The surface this binder covers on the hydrogenase maturation factor HypA, from Alphaproteobacteria, consists of an exposed β-strand and the helix beside it. The binder, a 63-residue minibinder, pairs its own second strand with that target strand. All structures and binding outcomes here are computed predictions, and none comes from an assay.

Target sequence: MHELTVVEGLMGILTSHAKANAIARITSVHVVIGRLRGLDRRQIAGCFEILAEGTLAEGARLDIEEIGIEGRCRDCGQTFAVPGFQIQCPTCSSVAVDLLSGQELHIKTFEGKTLEDLGVEESAASTT

Starting binder: QPPPRKAERIVIPKKGTNKYIIGVQFDDGTYFYEDDDTNEYRFFDANGNEIPPMIEYISYLNQ

Predicted starting complex, target first:
Amino acid sequence: MHELTVVEGLMGILTSHAKANAIARITSVHVVIGRLRGLDRRQIAGCFEILAEGTLAEGARLDIEEIGIEGRCRDCGQTFAVPGFQIQCPTCSSVAVDLLSGQELHIKTFEGKTLEDLGVEESAASTT
Amino acid sequence: QPPPRKAERIVIPKKGTNKYIIGVQFDDGTYFYEDDDTNEYRFFDANGNEIPPMIEYISYLNQ
């Protein structure tokens, strides 16, 4: 997956939800990315900075949380951390492994200000 | 085996801050999010009562 396409998708989700909740300015974003995505952290950050220009997220800080690869052996049932990308049970050498983590790609949190925050009083947040 | 549940993203304001948590809510009102202070996922029924974790929640995060 190319980093630009990934950030285009994240930006769309971010701006849609921020606007739906009356957020006029986004100041920071926390994204979670699994190592199995194979994405370059610096390229993600660069794409975010460019795509945020002229939007409510312009100049926002991007915090990237990387999630390691965890597996469960189908043969012995143990869970383990996968070093590098070698998906193999460290106890019984099985390659029959279920992946428990490493494929994450989502926004965890963001910080932002409503128009009301900028000059009046804090508005009630909405849940949809 | 069973079809994916119908779900959508929700925005949960963190009280007393300018921070917003993005969670997932299902069509029956059950929802979950990652607690910003503990980094643990928390799950709630439609009435806001905390319930045990669902097994397949990660797939809904990556949609």
């Amino acid at each position: 997956m190319h980093e630009l396409t990934v950030v285009e998708g994240l930006m769309g989700i971010l701006t849609s939800h921020a606007k739906a909740n009356a957020i006029a300015r986004i100041t920071s974003v926390h994204v979670v990315i699994g190592r199995l995505r194979g994405l370059d952290r610096r390229q993600i950050a660069g794409c975010f900075e460019i795509l945020a220009e002229g939007t409510l997220a312009e100049g926002a800080r991007l915090d990237i949380e990387e999630i390691g690869i965890e597996g469960r052996c189908r043969d012995c049932g143990q869970t383990f951390a996968v070093p590098g990308f070698q998906i193999q049970c460290p106890t019984c050498s099985s390659v029959a492994v279920d992946l428990l983590s490493g494929q994450e790609l989502h926004i965890k949190t963001f910080e932002g200000k409503t128009l009301e925050d900028l000059g009046v009083e804090e508005s009630a947040a909405s849940t949809t | 085996q069973p079809p994916p549940r119908k779900a959508e993203r929700i925005v949960i304001p963190k009280k007393g801050t300018n921070k917003y948590i993005i969670g997932v809510q299902f069509d029956d009102g059950t929802y979950f999010y990652e607690d910003d202070d503990t980094n643990e996922y928390r799950f709630f029924d439609a009435n806001g009562n905390e319930i045990p974790p669902m097994i397949e929640y990660i797939s809904y995060l990556n949609q």

Each step makes one or more substitutions in the parent sequence, meaning the best design so far, and is compared with it.

Is this binder improved by N18->H together with E34->Y?

Prediction: It appears so, and both substitutions enter the parent sequence. In a binder loop, H18 keeps the backbone hydrogen bond to target G112 and adds packing against target K113 and D117. On the third strand, Y34 still rests on target K108 but gives up the salt bridge. Binder N39 also loses its bond to that lysine, while binder N62 trades a hydrogen bond to target Q103 for one to H106. Neither substitution can be credited alone.

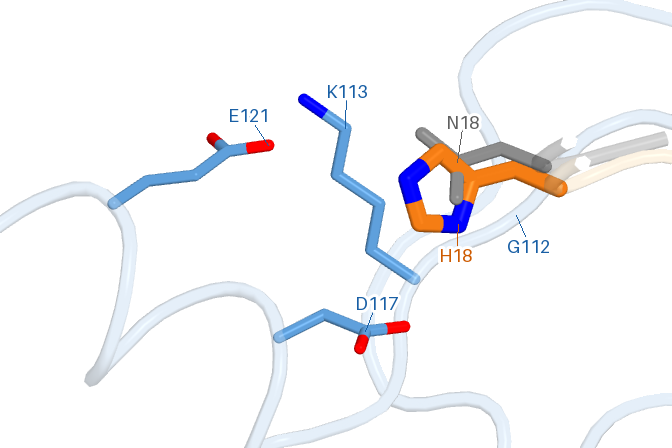
N18->H near target G112, K113 and D117, with the old side chain gray, the new one orange and target residues blue. The close-ups each come from a single predicted structure, whose polar contacts are dashed; the description keeps to bonds found in a majority of the models.

How does the L61->R variant compare with the parent sequence in affinity?

Prediction: It falls far short. L61, in the binder's helix, lies against target H106, which arginine hardly reaches. Neighboring N62 also loses its hydrogen bonds to target L105 and H106, suggesting that leucine helps seat this end of the binder.

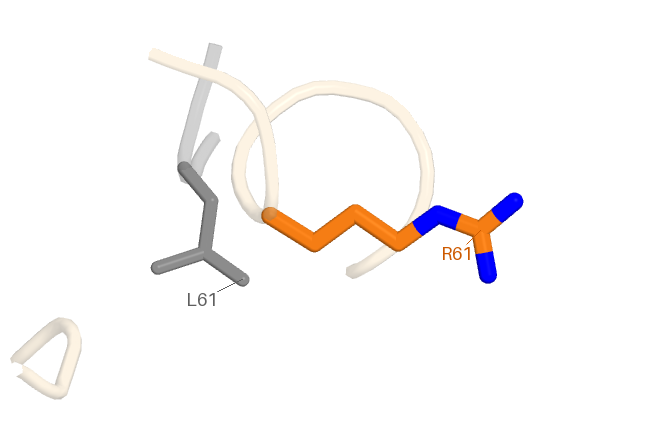
L61->R, with the old binder overlaid on the new pose.

Would the Y20->F variant outcompete the parent sequence for the target?

Prediction: Plausibly not; they look evenly matched, and Y20 stays. This second-strand position keeps its packing against target I23 and F110 and its backbone bond to F110, losing only contact with G112. The hydroxyl seems dispensable.

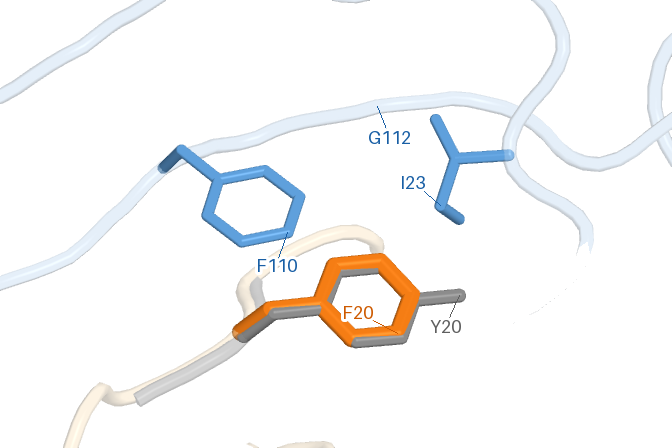
Y20->F beside target I23, F110 and G112.

How does H18->R affect this binder?

Prediction: It probably matches the parent sequence, which keeps H18. Arginine preserves the loop's contacts and adds salt bridges to target D117 and E121. It also brings positive charge close to target K113, which may offset their benefit.

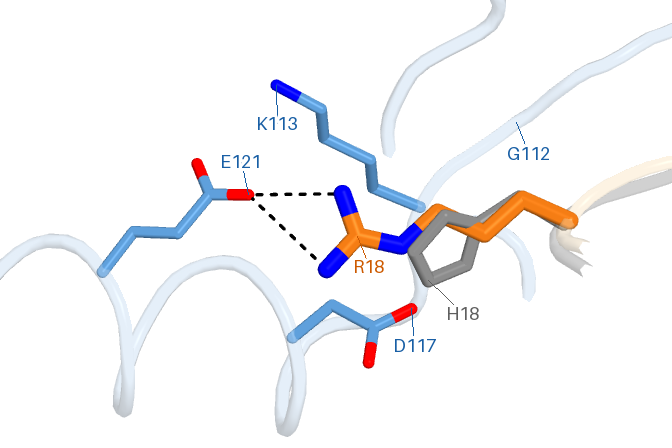
H18->R among target K113, D117 and E121.

Is Y20->M predicted to strengthen or weaken binding?

Prediction: It is expected to weaken it. Methionine touches target I23 and F110 and keeps the backbone bond, just as phenylalanine does, so the contacts alone do not explain the loss. A flat, rigid ring may cover this hydrophobic patch better than a flexible chain.

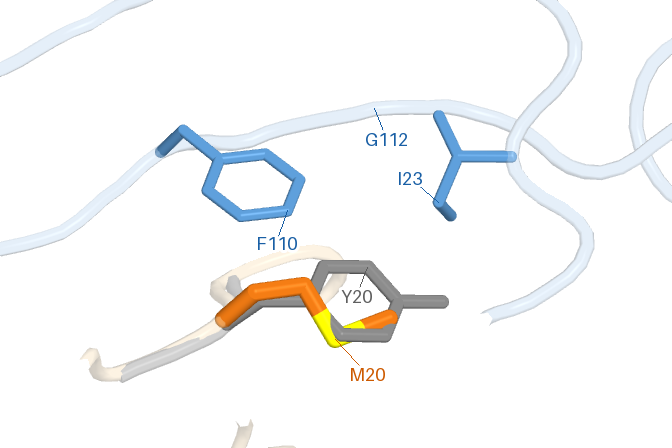
Y20->M beside target I23, F110 and G112.

Is the I21->M variant likely to gain or lose affinity?

Prediction: Likely neither, and I21 stays. Either side chain leans from the second strand onto target T109. Binder Q63 picks up contacts with target L10 and R37, without evident net benefit.

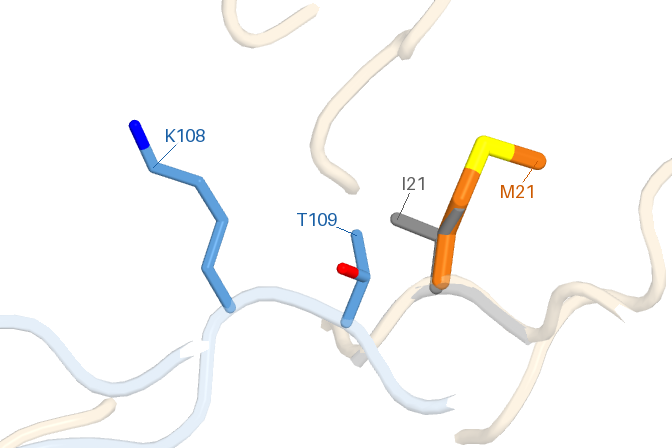
I21->M next to target K108 and T109.

Is this binder improved by I22->H?

Prediction: It appears not; modelled binding worsens sharply. On the second strand, I22 packs against target I107, K108 and F110. Histidine keeps the backbone bond to K108 but exchanges packing there for contact with target H17. The likely cost is placing a polar ring against the hydrophobic I107 and F110.

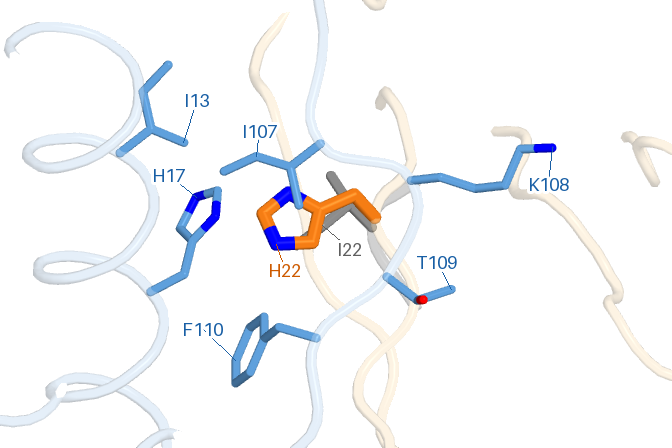
I22->H among target H17, I107, K108 and F110.

How does the affinity of the H18->K variant compare with that of the parent sequence?

Prediction: The two match closely, and H18 remains. Lysine keeps the backbone bond to target G112 and replaces packing against K113 and D117 with a salt bridge to D117. As with arginine, a charge pair here seems to offer no net advantage.

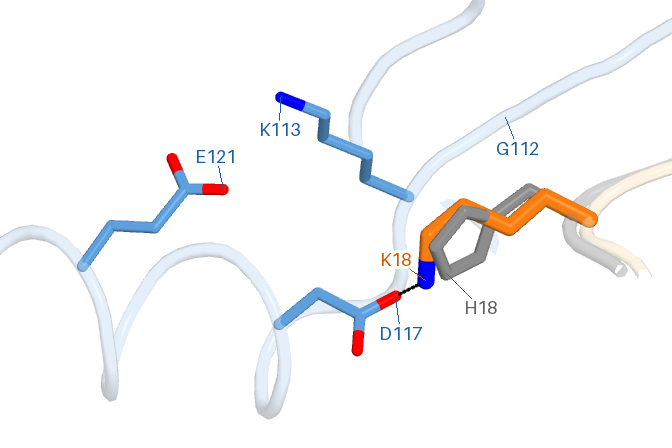
H18->K near target G112, K113 and D117.

Would a variant with H18->N and N62->Q outcompete the parent sequence?

Prediction: No, plausibly it would lose by a wide margin. N18 gives up packing against target K113 and D117. In the binder's tail, the longer Q62 still contacts target E104 and L105 but loses the hydrogen bond to H106. Either loss, or both, could be responsible.

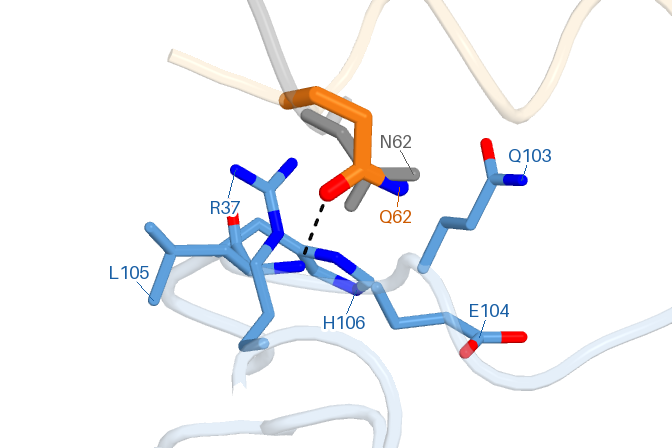
N62->Q beside target E104, L105 and H106.

What does N62->H do to this binder?

Prediction: The variant probably underperforms the parent sequence. Histidine lies against target E104, L105 and H106 but makes neither of asparagine's hydrogen bonds, to the L105 backbone and to H106. Well-placed polar groups seem to matter more here than added bulk.

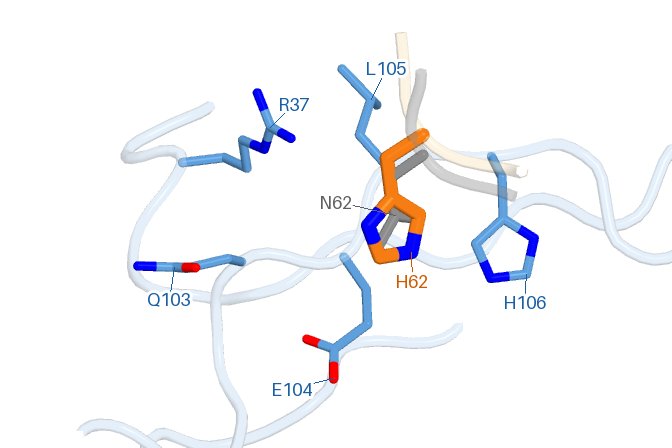
N62->H beside target E104, L105 and H106.

Are H18->D and K19->N together predicted to strengthen or weaken binding?

Prediction: They are expected to weaken it greatly. D18 forms a salt bridge with target K113 but sits near the acidic E111 and D117. On the second strand, K19 lies across target T109 and E111, whereas N19 only grazes F110 and E111. Repulsion and lost packing may both contribute.

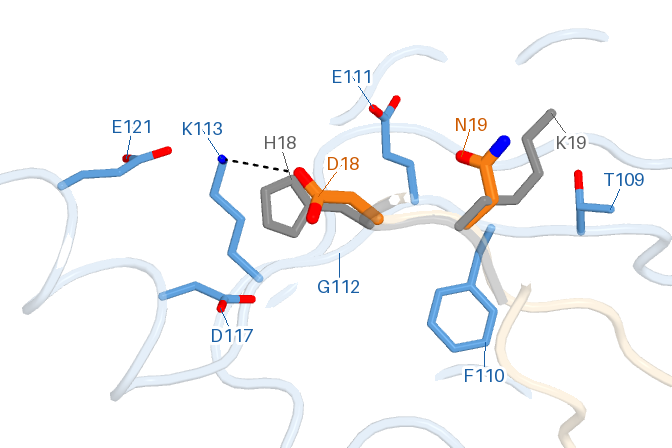
H18->D and K19->N near target T109, E111, K113 and D117.

Is a variant with K19->D and I22->N likely to gain or lose affinity?

Prediction: Likely to lose a great deal. It cannot be placed reliably on the target, so its contacts are unknown. Plausibly, aspartate is unwelcome near target E111, and asparagine is too polar to replace isoleucine against target I107 and F110, but the effects cannot be separated.

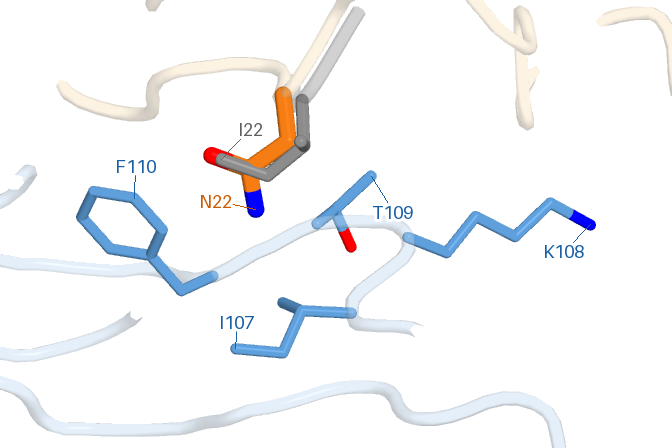
I22->N, with the variant overlaid on the earlier design's pose, near target I107, K108 and F110.

Is this binder improved by Q63->I?

Prediction: It appears so, and I63 joins the parent sequence. The binder's terminal glutamine has no lasting contact with the target. Isoleucine nestles against target G9, L10, I13 and L105, while its backbone hydrogen-bonds to R37 and L105. Covering this hydrophobic patch probably anchors the tail.

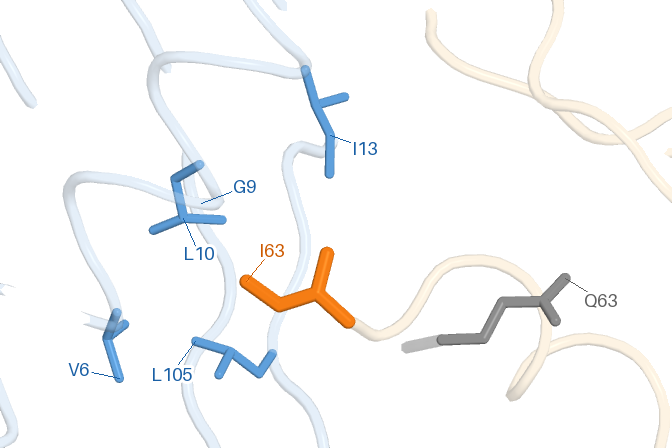
Q63->I among target G9, L10, I13 and L105.

How does K19->N alone compare with the parent sequence in affinity?

Prediction: It falls short. The shorter asparagine again loses the packing against target T109 and E111. Lysine's reach, and perhaps its charge near E111, seems useful, and its absence may explain part of the earlier loss with D18.

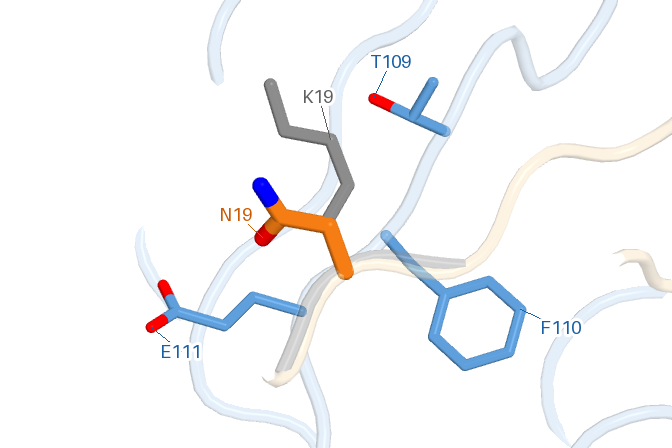
K19->N beside target T109, F110 and E111.

Would a variant with H18->N and I63->Q outcompete the parent sequence?

Prediction: No, plausibly it would lose. N18 keeps its backbone bond but no longer touches target D117, and Q63 lets go of the patch around target L10 and L105. Undoing the gain from I63 could explain the result, leaving the role of N18 uncertain.

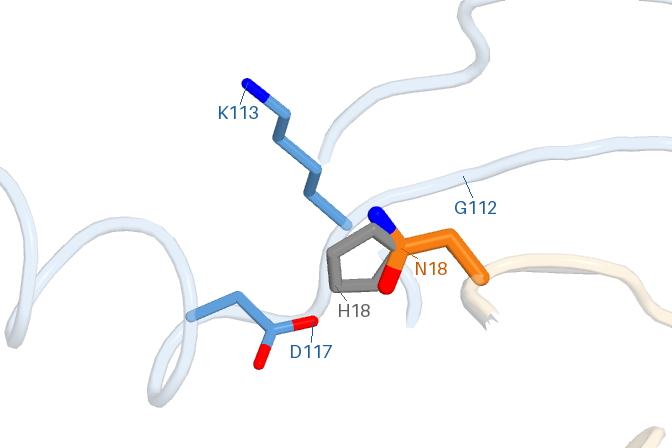
H18->N near target G112, K113 and D117.

How do H18->R and N62->D together affect this binder?

Prediction: The variant probably matches the parent sequence, and neither substitution is kept. R18 again pairs with target D117 and E121 while sitting near K113. D62, shaped much like asparagine, preserves the hydrogen bonds to target L105 and H106, which may be why it is tolerated in this pair.

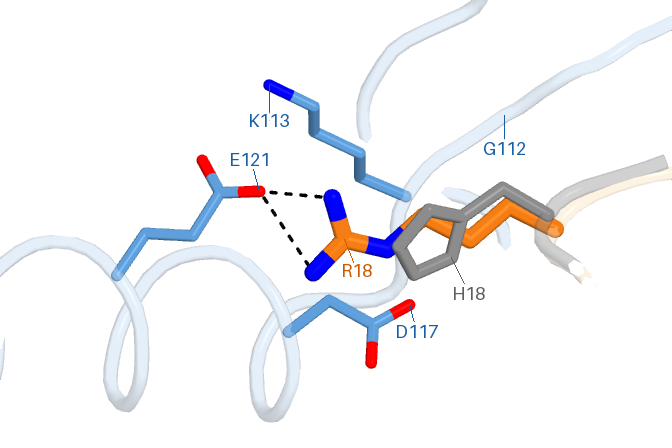
H18->R among target K113, D117 and E121.

Is I22->F predicted to strengthen or weaken binding?

Prediction: It is expected to strengthen it, and F22 enters the parent sequence. Phenylalanine keeps isoleucine's contacts with the target strand and also reaches I13 and H17 on the target helix, although binder V11 loses touch with target N21. Histidine also reaches H17 yet fares much worse, so the site seems to reward size combined with hydrophobicity.

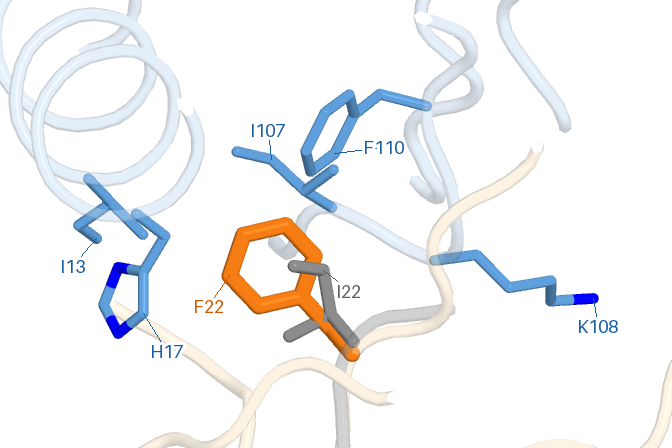
I22->F among target I13, H17, I107 and F110.

Is the H18->Y variant likely to gain or lose affinity?

Prediction: Likely neither, so H18 stays. Tyrosine keeps the backbone bond to target G112 and the packing against D117, and trades a hydrogen bond to D117 for contact with K113. The exchange looks roughly even.

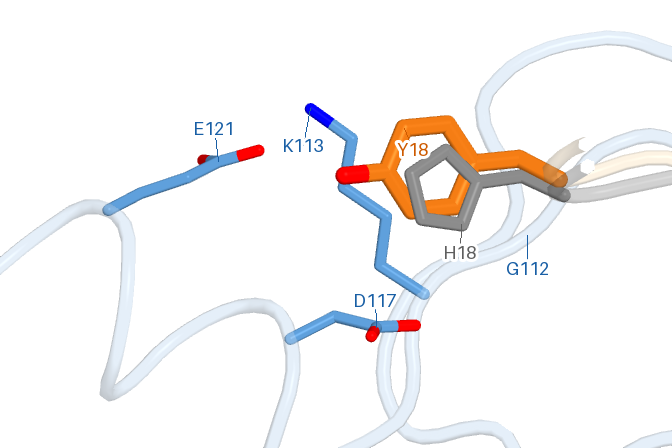
H18->Y near target G112, K113 and D117.

Is this binder improved by R5->K?

Prediction: It appears not; little changes, and R5 stays. Neither residue in this loop near the binder's N-terminus makes lasting contact with the target, and the charge is conserved.

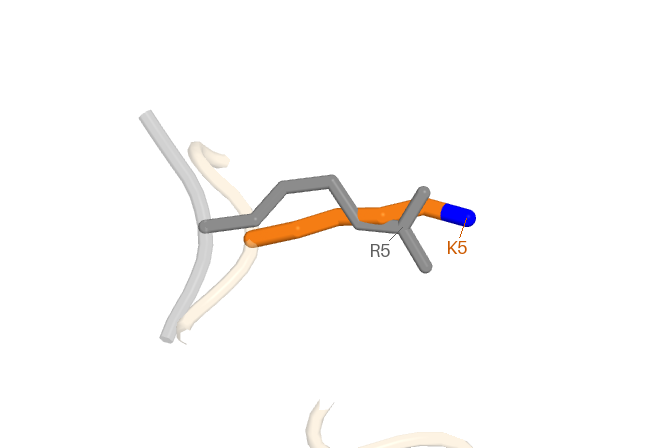
R5->K in the binder, with no target residue close enough to be drawn.

The best design overall carries N18->H, I22->F, E34->Y and Q63->I. It is predicted to bind far better than the starting binder, and its interface is modelled with confidence.

Final binder: QPPPRKAERIVIPKKGTHKYIFGVQFDDGTYFYYDDDTNEYRFFDANGNEIPPMIEYISYLNI

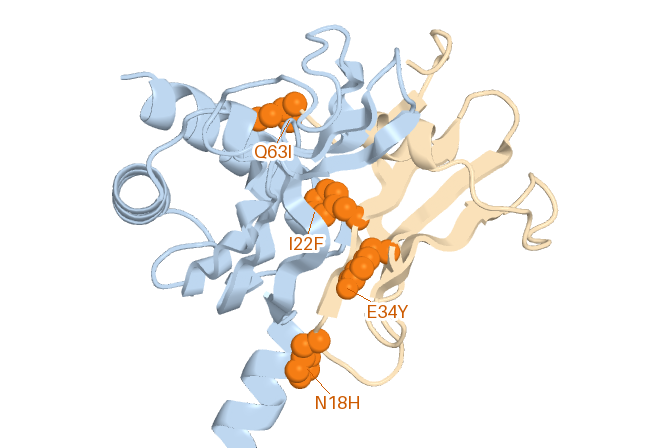
The final complex, with the target pale blue, the binder pale orange and the side chains that differ from the start as orange spheres.

What does this target want from a binder?

The predictions favor a strand and adjoining loop whose backbone, at binder positions 22, 20 and 18, bonds to target K108, F110 and G112, reinforced by hydrophobic side chains. Of the residues tried, phenylalanine does best at position 22, where it spans the target's strand and helix. Position 20 prefers an aromatic ring, either tyrosine or phenylalanine, and position 19 prefers the long lysine to asparagine.

At the binder's C-terminal end, they favor leucine at 61 against target H106, a short hydrogen-bonding residue at 62 (asparagine, or possibly aspartate), and isoleucine at 63 against target L10 and L105. Other positions are more permissive: 18 accepts histidine, arginine, lysine or tyrosine, and 21 accepts isoleucine or methionine. The separate value of Y34 is unknown.

The predictions argue against polar side chains at 22, methionine at 20, arginine at 61, and residues at 62 that give up its hydrogen bonds. Acidic residues at 18 or 19 also look risky, though they appear only in paired substitutions. Extra salt bridges from position 18 bring no predicted gain, whereas both gains traceable to a single substitution come with added hydrophobic packing.